Engineer: The target is a heavy-metal resistance protein from Algoriphagus zhangzhouensis, or possibly one domain of it.

Target sequence: MIKMNAKPLPYLLIVGLLGWVFPAFGQVKELGNERVEELLQIVRLDERELIKKLDVDTDEPLVKVLEFSLKSYDQGITQVESKHQSLINTSLREFDKKLDEIEDDMDFEAVLEQINLLKITLSPLEKEFQEVETQLNSRLQLSLSEKQFKQWKHYFERKKKNKSGRTPMPMAGPTAKSMVL

The starting design is a 63-residue minibinder: SIQERIIEYQIMIFLLKRKQRKTEAALAAGGEGAEELRELLAEVEEAIEEVERRLDEAEAEAQ

Predicted structure:
């Protein structure tokens, strides 16, 4: 049997791809609110998907409660974003400027530091998003059976984990220590 | 360490996805260089898949 050697990390490939630049990149606009939602694990929910997951598609009164609750949640998230639109725009602009300066160097500590600083800058939004989520959870806790509410919580937490997927977590230790100095 | 590798893979995926979004937006804008942009996009997508595989393996090992 021929064993393939474990490849070293494809560092040079990644460096090459990150260094591949086009003039058009300078003209590209990205949607800032979706980036913030991804960073902070803020999910947008599909009413029909939730109805199927809870197995309640024939319970017309409960369907109406879910429709109203999810609409209110969605509007609440959008309101937070609108209220803080200037902060989102400014924070992402500065973040992207810093990332453009450092990403080709593969300086992982510098990149993680910038991600952490962005999260700190956006903490007012995070608190308001949490309030919107709490309102949704409270409304559904009153309307769903204990079993259905447990299913909802599992569904919601899974959606949040999948939203960010592989977003770097803050380092506890070396980076925090170096910042103190 | 396994935790350091996990963080490195996460950062690589983050940076590659950032490049993916820039490339997709540039393609949608319809400017010159579409063939090269499609080539870059394909390679970035393959790199993301490979690093995600390694991250899955590292996360399983850390369990």
């Amino acid at each position: 049997m021929i064993k393939m050697n474990a490849k070293p990390l494809p560092y040079l490939l990644i460096v090459g791809l990150l260094g591949w630049v086009f003039p058009a990149f300078g003209q590209v606009k990205e949607l800032g609110n979706e980036r913030v939602e991804e960073l902070l694990q803020i999910v947008r929910l599909d009413e029909r998907e939730l109805i199927k997951k809870l197995d309640v598609d024939t319970d017309e009164p409960l369907v109406k409660v879910l429709e109203f609750s999810l609409k209110s949640y969605d509007q609440g998230i959008t309101q937070v974003e609108s209220k803080h639109q200037s902060l989102i725009n400014t924070s992402l602009r500065e973040f992207d400027k810093k990332l453009d300066e450092i990403e080709d160097d593969m300086d992982f500590e510098a990149v993680l530091e910038q991600i952490n600083l962005l999260k700190i800058t956006l903490s007012p939004l995070e608190k308001e998003f949490q309030e919107v989520e709490t309102q949704l959870n409270s409304r559904l806790q009153l309307s769903l059976s204990e079993k259905q509410f447990k299913q909802w919580k599992h569904y919601f937490e899974r959606k949040k984990k999948n939203k960010s997927g592989r977003t770097p977590m803050p380092m506890a230790g070396p980076t925090a220590k170096s910042m103190v100095l | 360490s396994i935790q350091e590798r996990i963080i490195e893979y996460q950062i690589m995926i983050f940076l590659l996805k950032r490049k993916q979004r820039k490339t997709e937006a540039a393609l949608a804008a319809g400017g010159e260089g579409a063939e090269e942009l499609r080539e870059l996009l394909a390679e970035v997508e393959e790199a993301i898949e490979e690093v995600e595989r390694r991250l899955d393996e590292a996360e399983a090992e850390a369990q």

Where does it sit?

Analyst: Its two helices lie against the target's hydrophobic stretch from L9 to F25, a helical surface bearing D96, D100 and F108, and the region around R166. All structures and binding effects here are computed, not measured.

Engineer: Is the I7L, E43R, R54Y mutant predicted to bind worse than the starting design?

Analyst: No, better, and it becomes the parent, the design to beat. On helix 2, Y54 moves a backbone hydrogen bond from target P8 to K7 and packs against P8 and L9, while R43 adds target W20 to its L17 contact. On helix 1, L7 leaves target M171 and grazes L112 and P168. A ring plausibly suits that proline-rich loop, but no substitution is isolated.

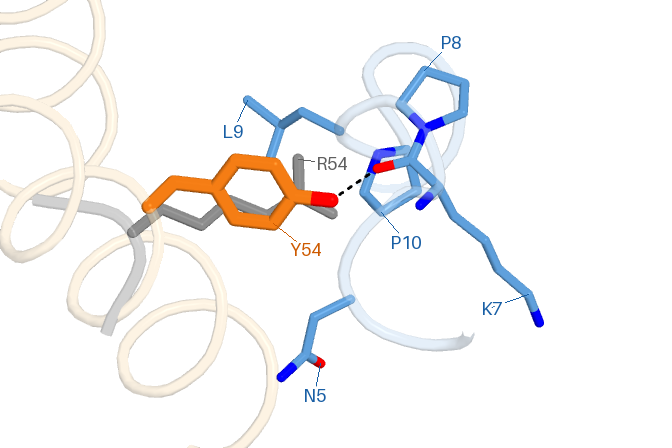
R54Y beside target K7, P8 and L9, with the old side chain gray, the new one orange and target residues blue. Each close-up shows one of several predicted models, with close polar atoms joined by dashes; the text follows the consensus of the predictions, so the two can differ.

Engineer: Do A25L, L37D and R43M favour binding or disfavour it?

Analyst: They strongly disfavour it in the prediction, and the pose shifts. D37 gives up leucine's packing on target F22 and F25, M43 loses target W20, and L25 only brushes the loop around target V28. A carboxylate is probably a poor partner for those aromatic rings.

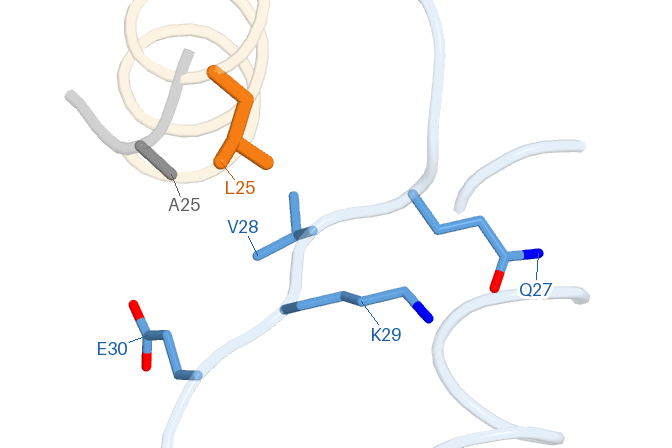
A25L near target Q27, V28 and K29.

Engineer: Is binding predicted to improve with L7Y, M12F and A47I?

Analyst: No, it declines sharply, and no placement is reliable. In the parent, M12 nestles among target L9, Y11, M106 and F108, while L7 and A47 touch the target lightly. Added bulk may crowd the interface, but there are no trustworthy new contacts to check.

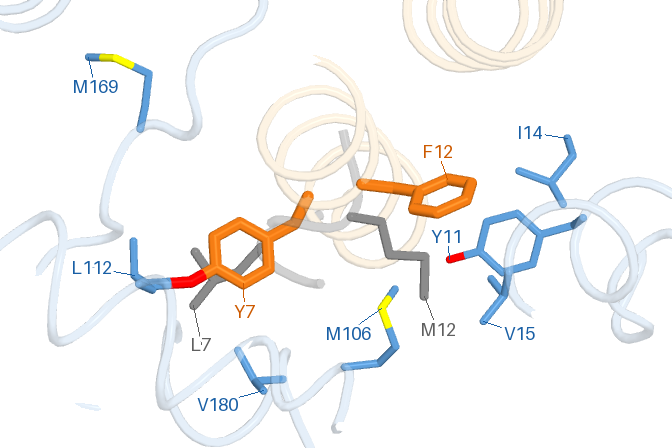
M12F and L7Y with target Y11, M106 and L112.

Engineer: Report the expected outcome of L7A, V51I and Y54L.

Analyst: Likely impaired. A7 has no lasting contact, and L54 trades tyrosine's hydrogen bond and packing along target K7 to L9 for packing on P10. I51, on helix 2, sits more firmly on target I14, but apparently cannot compensate.

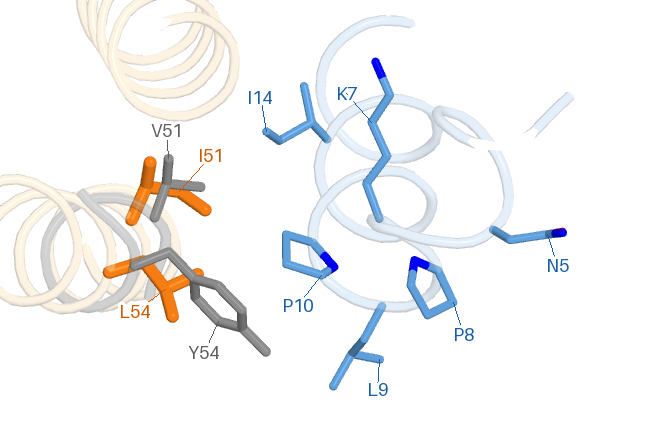
Y54L and V51I with target K7 through P10 and I14.

Engineer: Does the I11Y, K22V, L40M mutant come out worse than the parent?

Analyst: Yes, far worse as modelled, with no dependable pose. The parent's I11 fits against target F108, V111 and P168, where tyrosine may be too large. Valine cannot keep K22's salt bridge to target D100, and methionine replaces the leucine resting on target W20 and F22. Any of these could contribute.

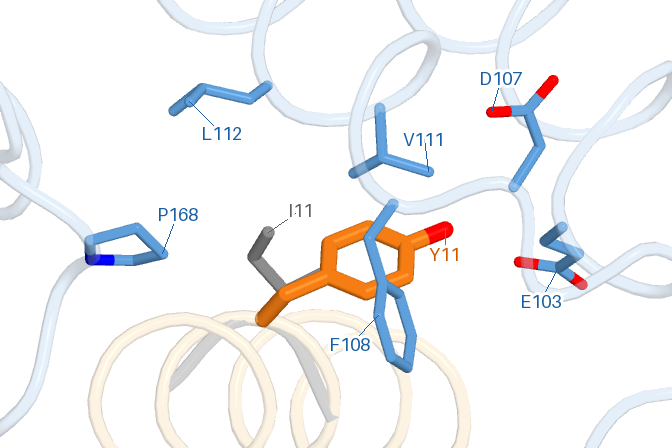
I11Y laid onto the parent's pose, near target F108, V111 and P168.

Engineer: Do L7F, E8P and E39S help or hurt?

Analyst: They are predicted to hurt badly, and the binder moves. F7 reaches target L112 and M179, and P8 keeps glutamate's contact with target F108, but S39 lets go of target W20. Proline lacks the backbone NH that a helix needs, so it may distort helix 1.

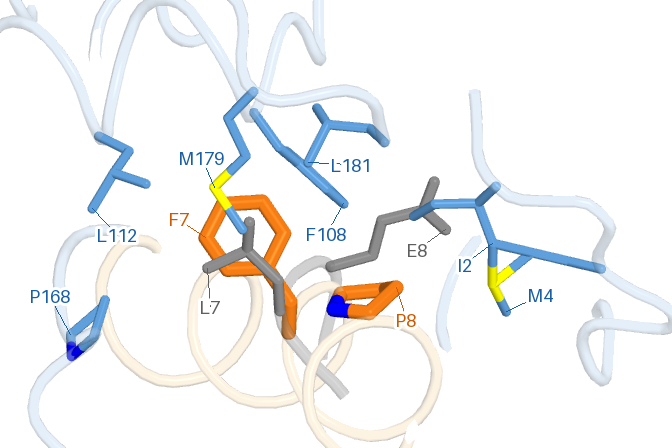
L7F and E8P near target F108, L112 and M179.

Engineer: Does R18H alone improve binding?

Analyst: No, predicted binding declines. Arginine, midway along helix 1, forms salt bridges with target D96, D100 and E103, despite lying near the positive R35. The shorter, mostly neutral histidine packs on target D96 and L99 and hydrogen-bonds to D100. Losing the charge pairing probably costs this parent.

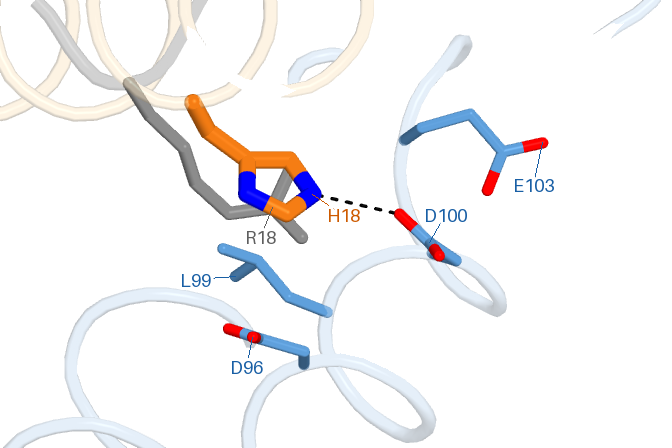
R18H among target D96, L99, D100 and E103.

Engineer: What is expected from E8D, L16V and L40I?

Analyst: Probably weaker binding, with a shifted pose. D8 still meets target F108, V16 moves from target I14 to L18, and I40 keeps target W20 but loses F22. Valine and isoleucine branch near the backbone and suit helices less well than leucine, which may matter.

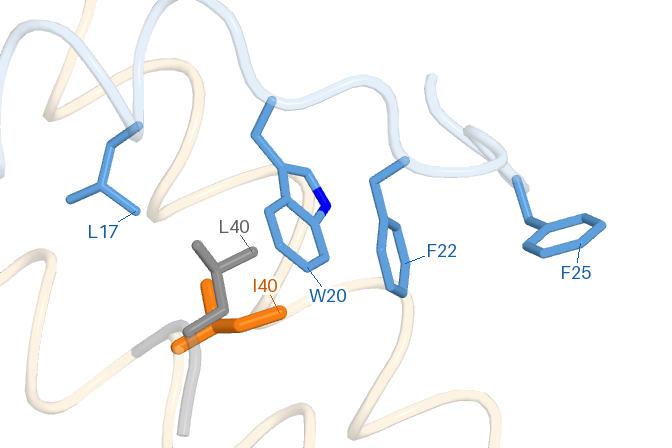
L40I beside target W20 and F22.

Engineer: Is the L7M, R18A, L40F mutant worse than the parent?

Analyst: Yes, it is computed to be much worse. M7 packs on target L112, and F40 adds target L17 to W20 and F22. A18, however, loses all of arginine's contacts, and binder K22's salt bridge to target D100 goes too. Abandoning the acidic patch is a plausible cause.

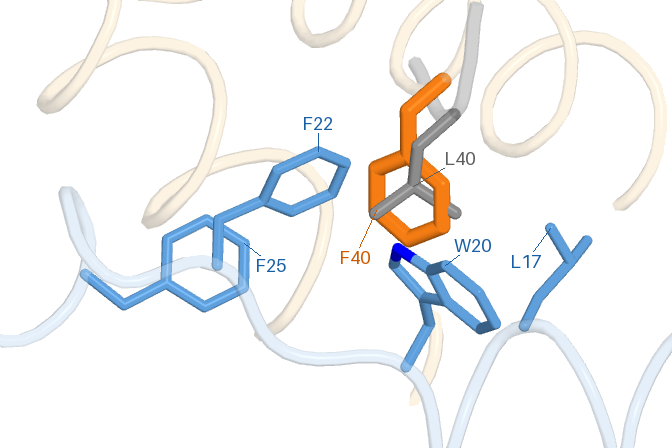
L40F against target L17, W20 and F22.

Engineer: Do F14I, R18H and Q20R favour binding or disfavour it?

Analyst: They favour it in the model, making this the new parent. On helix 1, I14 keeps target I115 and P168 but releases F95. H18 makes the same contacts as in the single mutant, and position 20 has no stable contact before or after. Binder K17 gains a salt bridge to target E38. Since R18H alone does worse, one or both companions seem to make the difference.

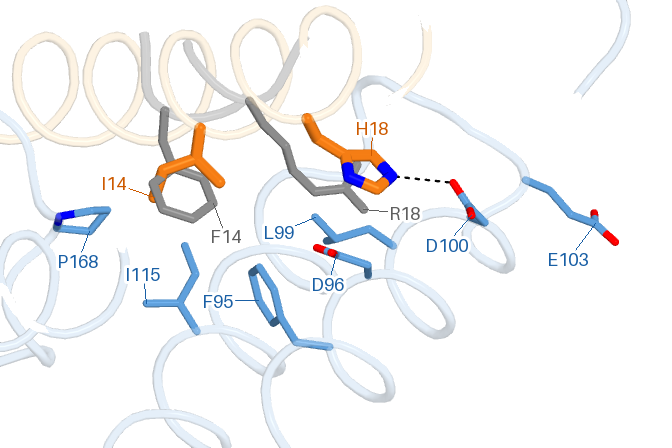
R18H and F14I with target F95, D96, D100 and I115.

Engineer: Is there a predicted improvement from E8M, K17H and L37Y?

Analyst: No, a steep decline. M8 packs on target Y11, F108 and M179 but loses glutamate's hydrogen bond to Y11. H17 drops the salt bridge to target E38, and Y37 leaves target F22. The extra hydrophobic contact apparently cannot offset these losses.

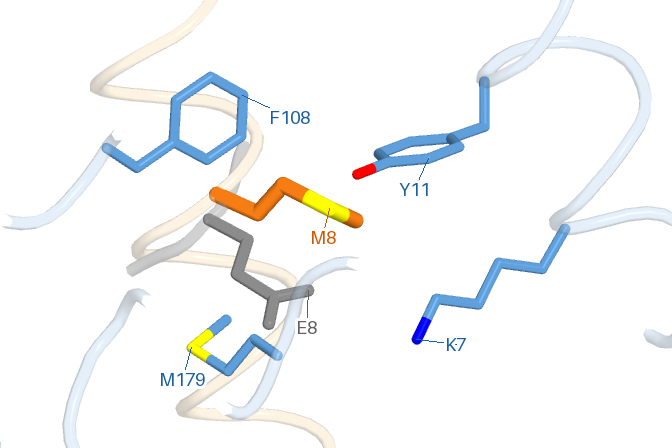
E8M near target Y11, F108 and M179.

Engineer: Give the expected outcome of E59L.

Analyst: Likely improved, and it is carried forward as the parent. Near the end of helix 2, glutamate only skims target G165 and R166. Leucine packs on G165, and binder Q10 gains contact with R166. Glycine leaves its backbone accessible, so a nonpolar side chain may settle there better than a charge that no longer forms a salt bridge.

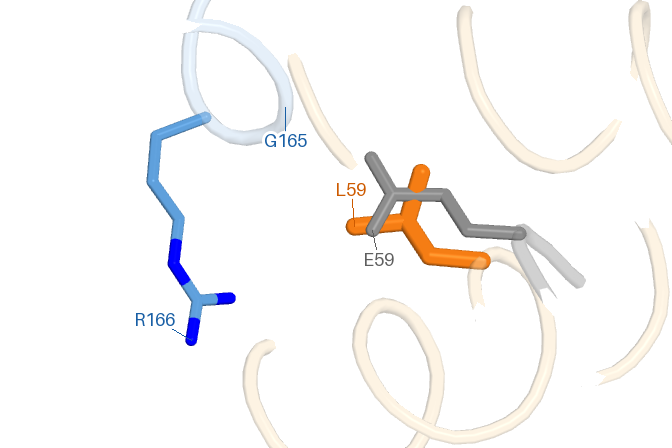
E59L beside target G165 and R166.

Engineer: Is the M12A, K22A, L37E mutant predicted to be worse?

Analyst: Yes, by a wide margin. A12 meets target I14 instead of L9, Y11 and F108, and A22 loses the salt bridge to target D100. E37 still touches target F22, though with a charged side chain. The alanines probably remove useful packing and charge pairing together.

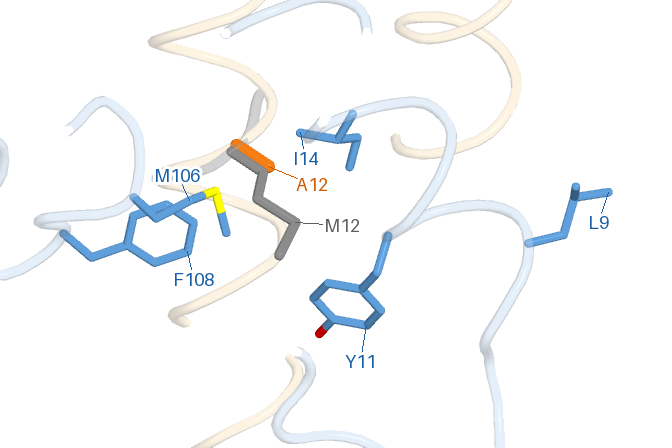
M12A near target L9, Y11, I14 and F108.

Engineer: Does the reversion H18R help or hurt?

Analyst: It is predicted to hurt greatly. Arginine keeps target L99 and restores salt bridges to D96 and D100, though not E103, while binder K22 and E50 lose packing on target D100 and P10. These contacts do not explain so large a drop. Arginine does better in the earlier parent, so the preference seems to depend on the surrounding substitutions.

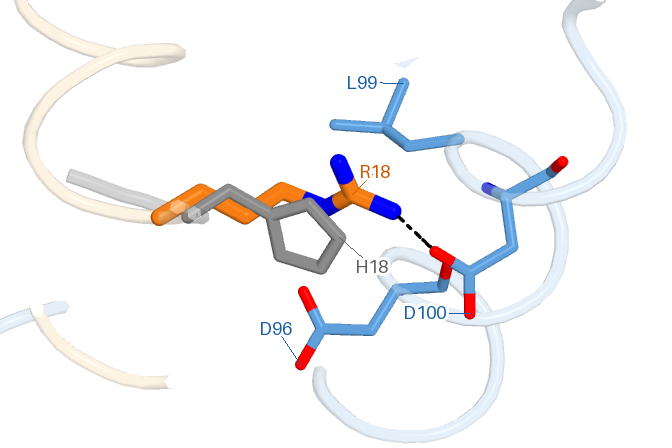
H18R with target D96, L99 and D100.

Engineer: Does binding improve with H18R, K19A and E32D?

Analyst: No, the prediction falls steeply and the pose changes. R18 pairs with target D100 but loses D96. On helix 1, A19 forfeits lysine's hydrogen bonds to the backbone of target L18 and W20. Loop position 32 has no persistent contact either way. H18R is already costly alone, so the other substitutions' share is unclear.

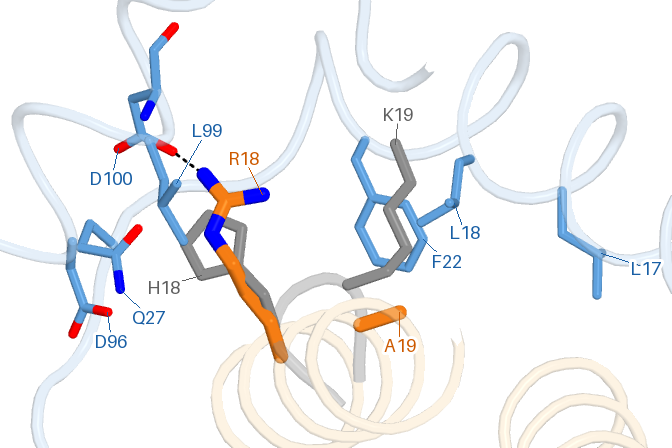
H18R and K19A with target L18, F22, D96 and D100.

Engineer: Which design is best overall?

Analyst: The one carrying I7L, F14I, R18H, Q20R, E43R, R54Y and E59L. It has a confidently modelled interface and is predicted to bind far better than the start.

Final sequence: SIQERILEYQIMIILLKHKRRKTEAALAAGGEGAEELRELLARVEEAIEEVERYLDEALAEAQ

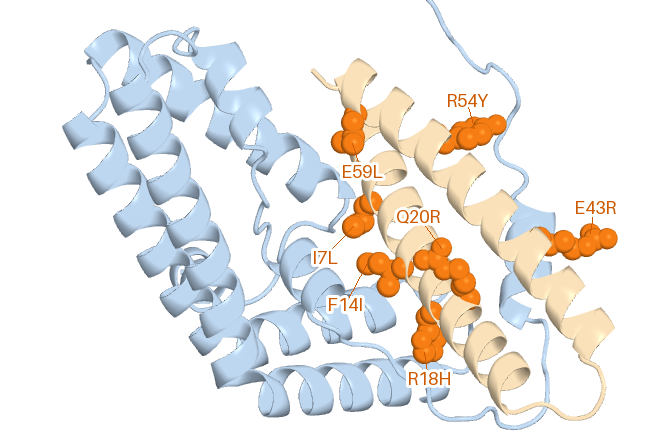
The final complex, with the target pale blue, the binder pale orange and side chains that differ from the start as orange spheres.

Engineer: What does this target want from a binder?

Analyst: The predictions favour medium-sized hydrophobic side chains along helix 1: L7, I11, M12, I14 and L15, covering target F108, V111, I115 and P168. On helix 2, they favour L37 and L40 against target W20 and F22, Y54 along the target's K7 to L9 loop, and L59 on target G165.

The favoured polar set pairs binder E8 with target Y11, K17 with target E38, K19 with the target backbone, and K22 with target D100. Position 18 needs to engage the acidic patch, and histidine beats arginine there in the final background.

They point away from aromatics at binder positions 7, 11 and 12, proline in helix 1, acids at 37, and alanine at 12, 18, 19 or 22. Those warnings are tentative, because each comes from mutants with several substitutions.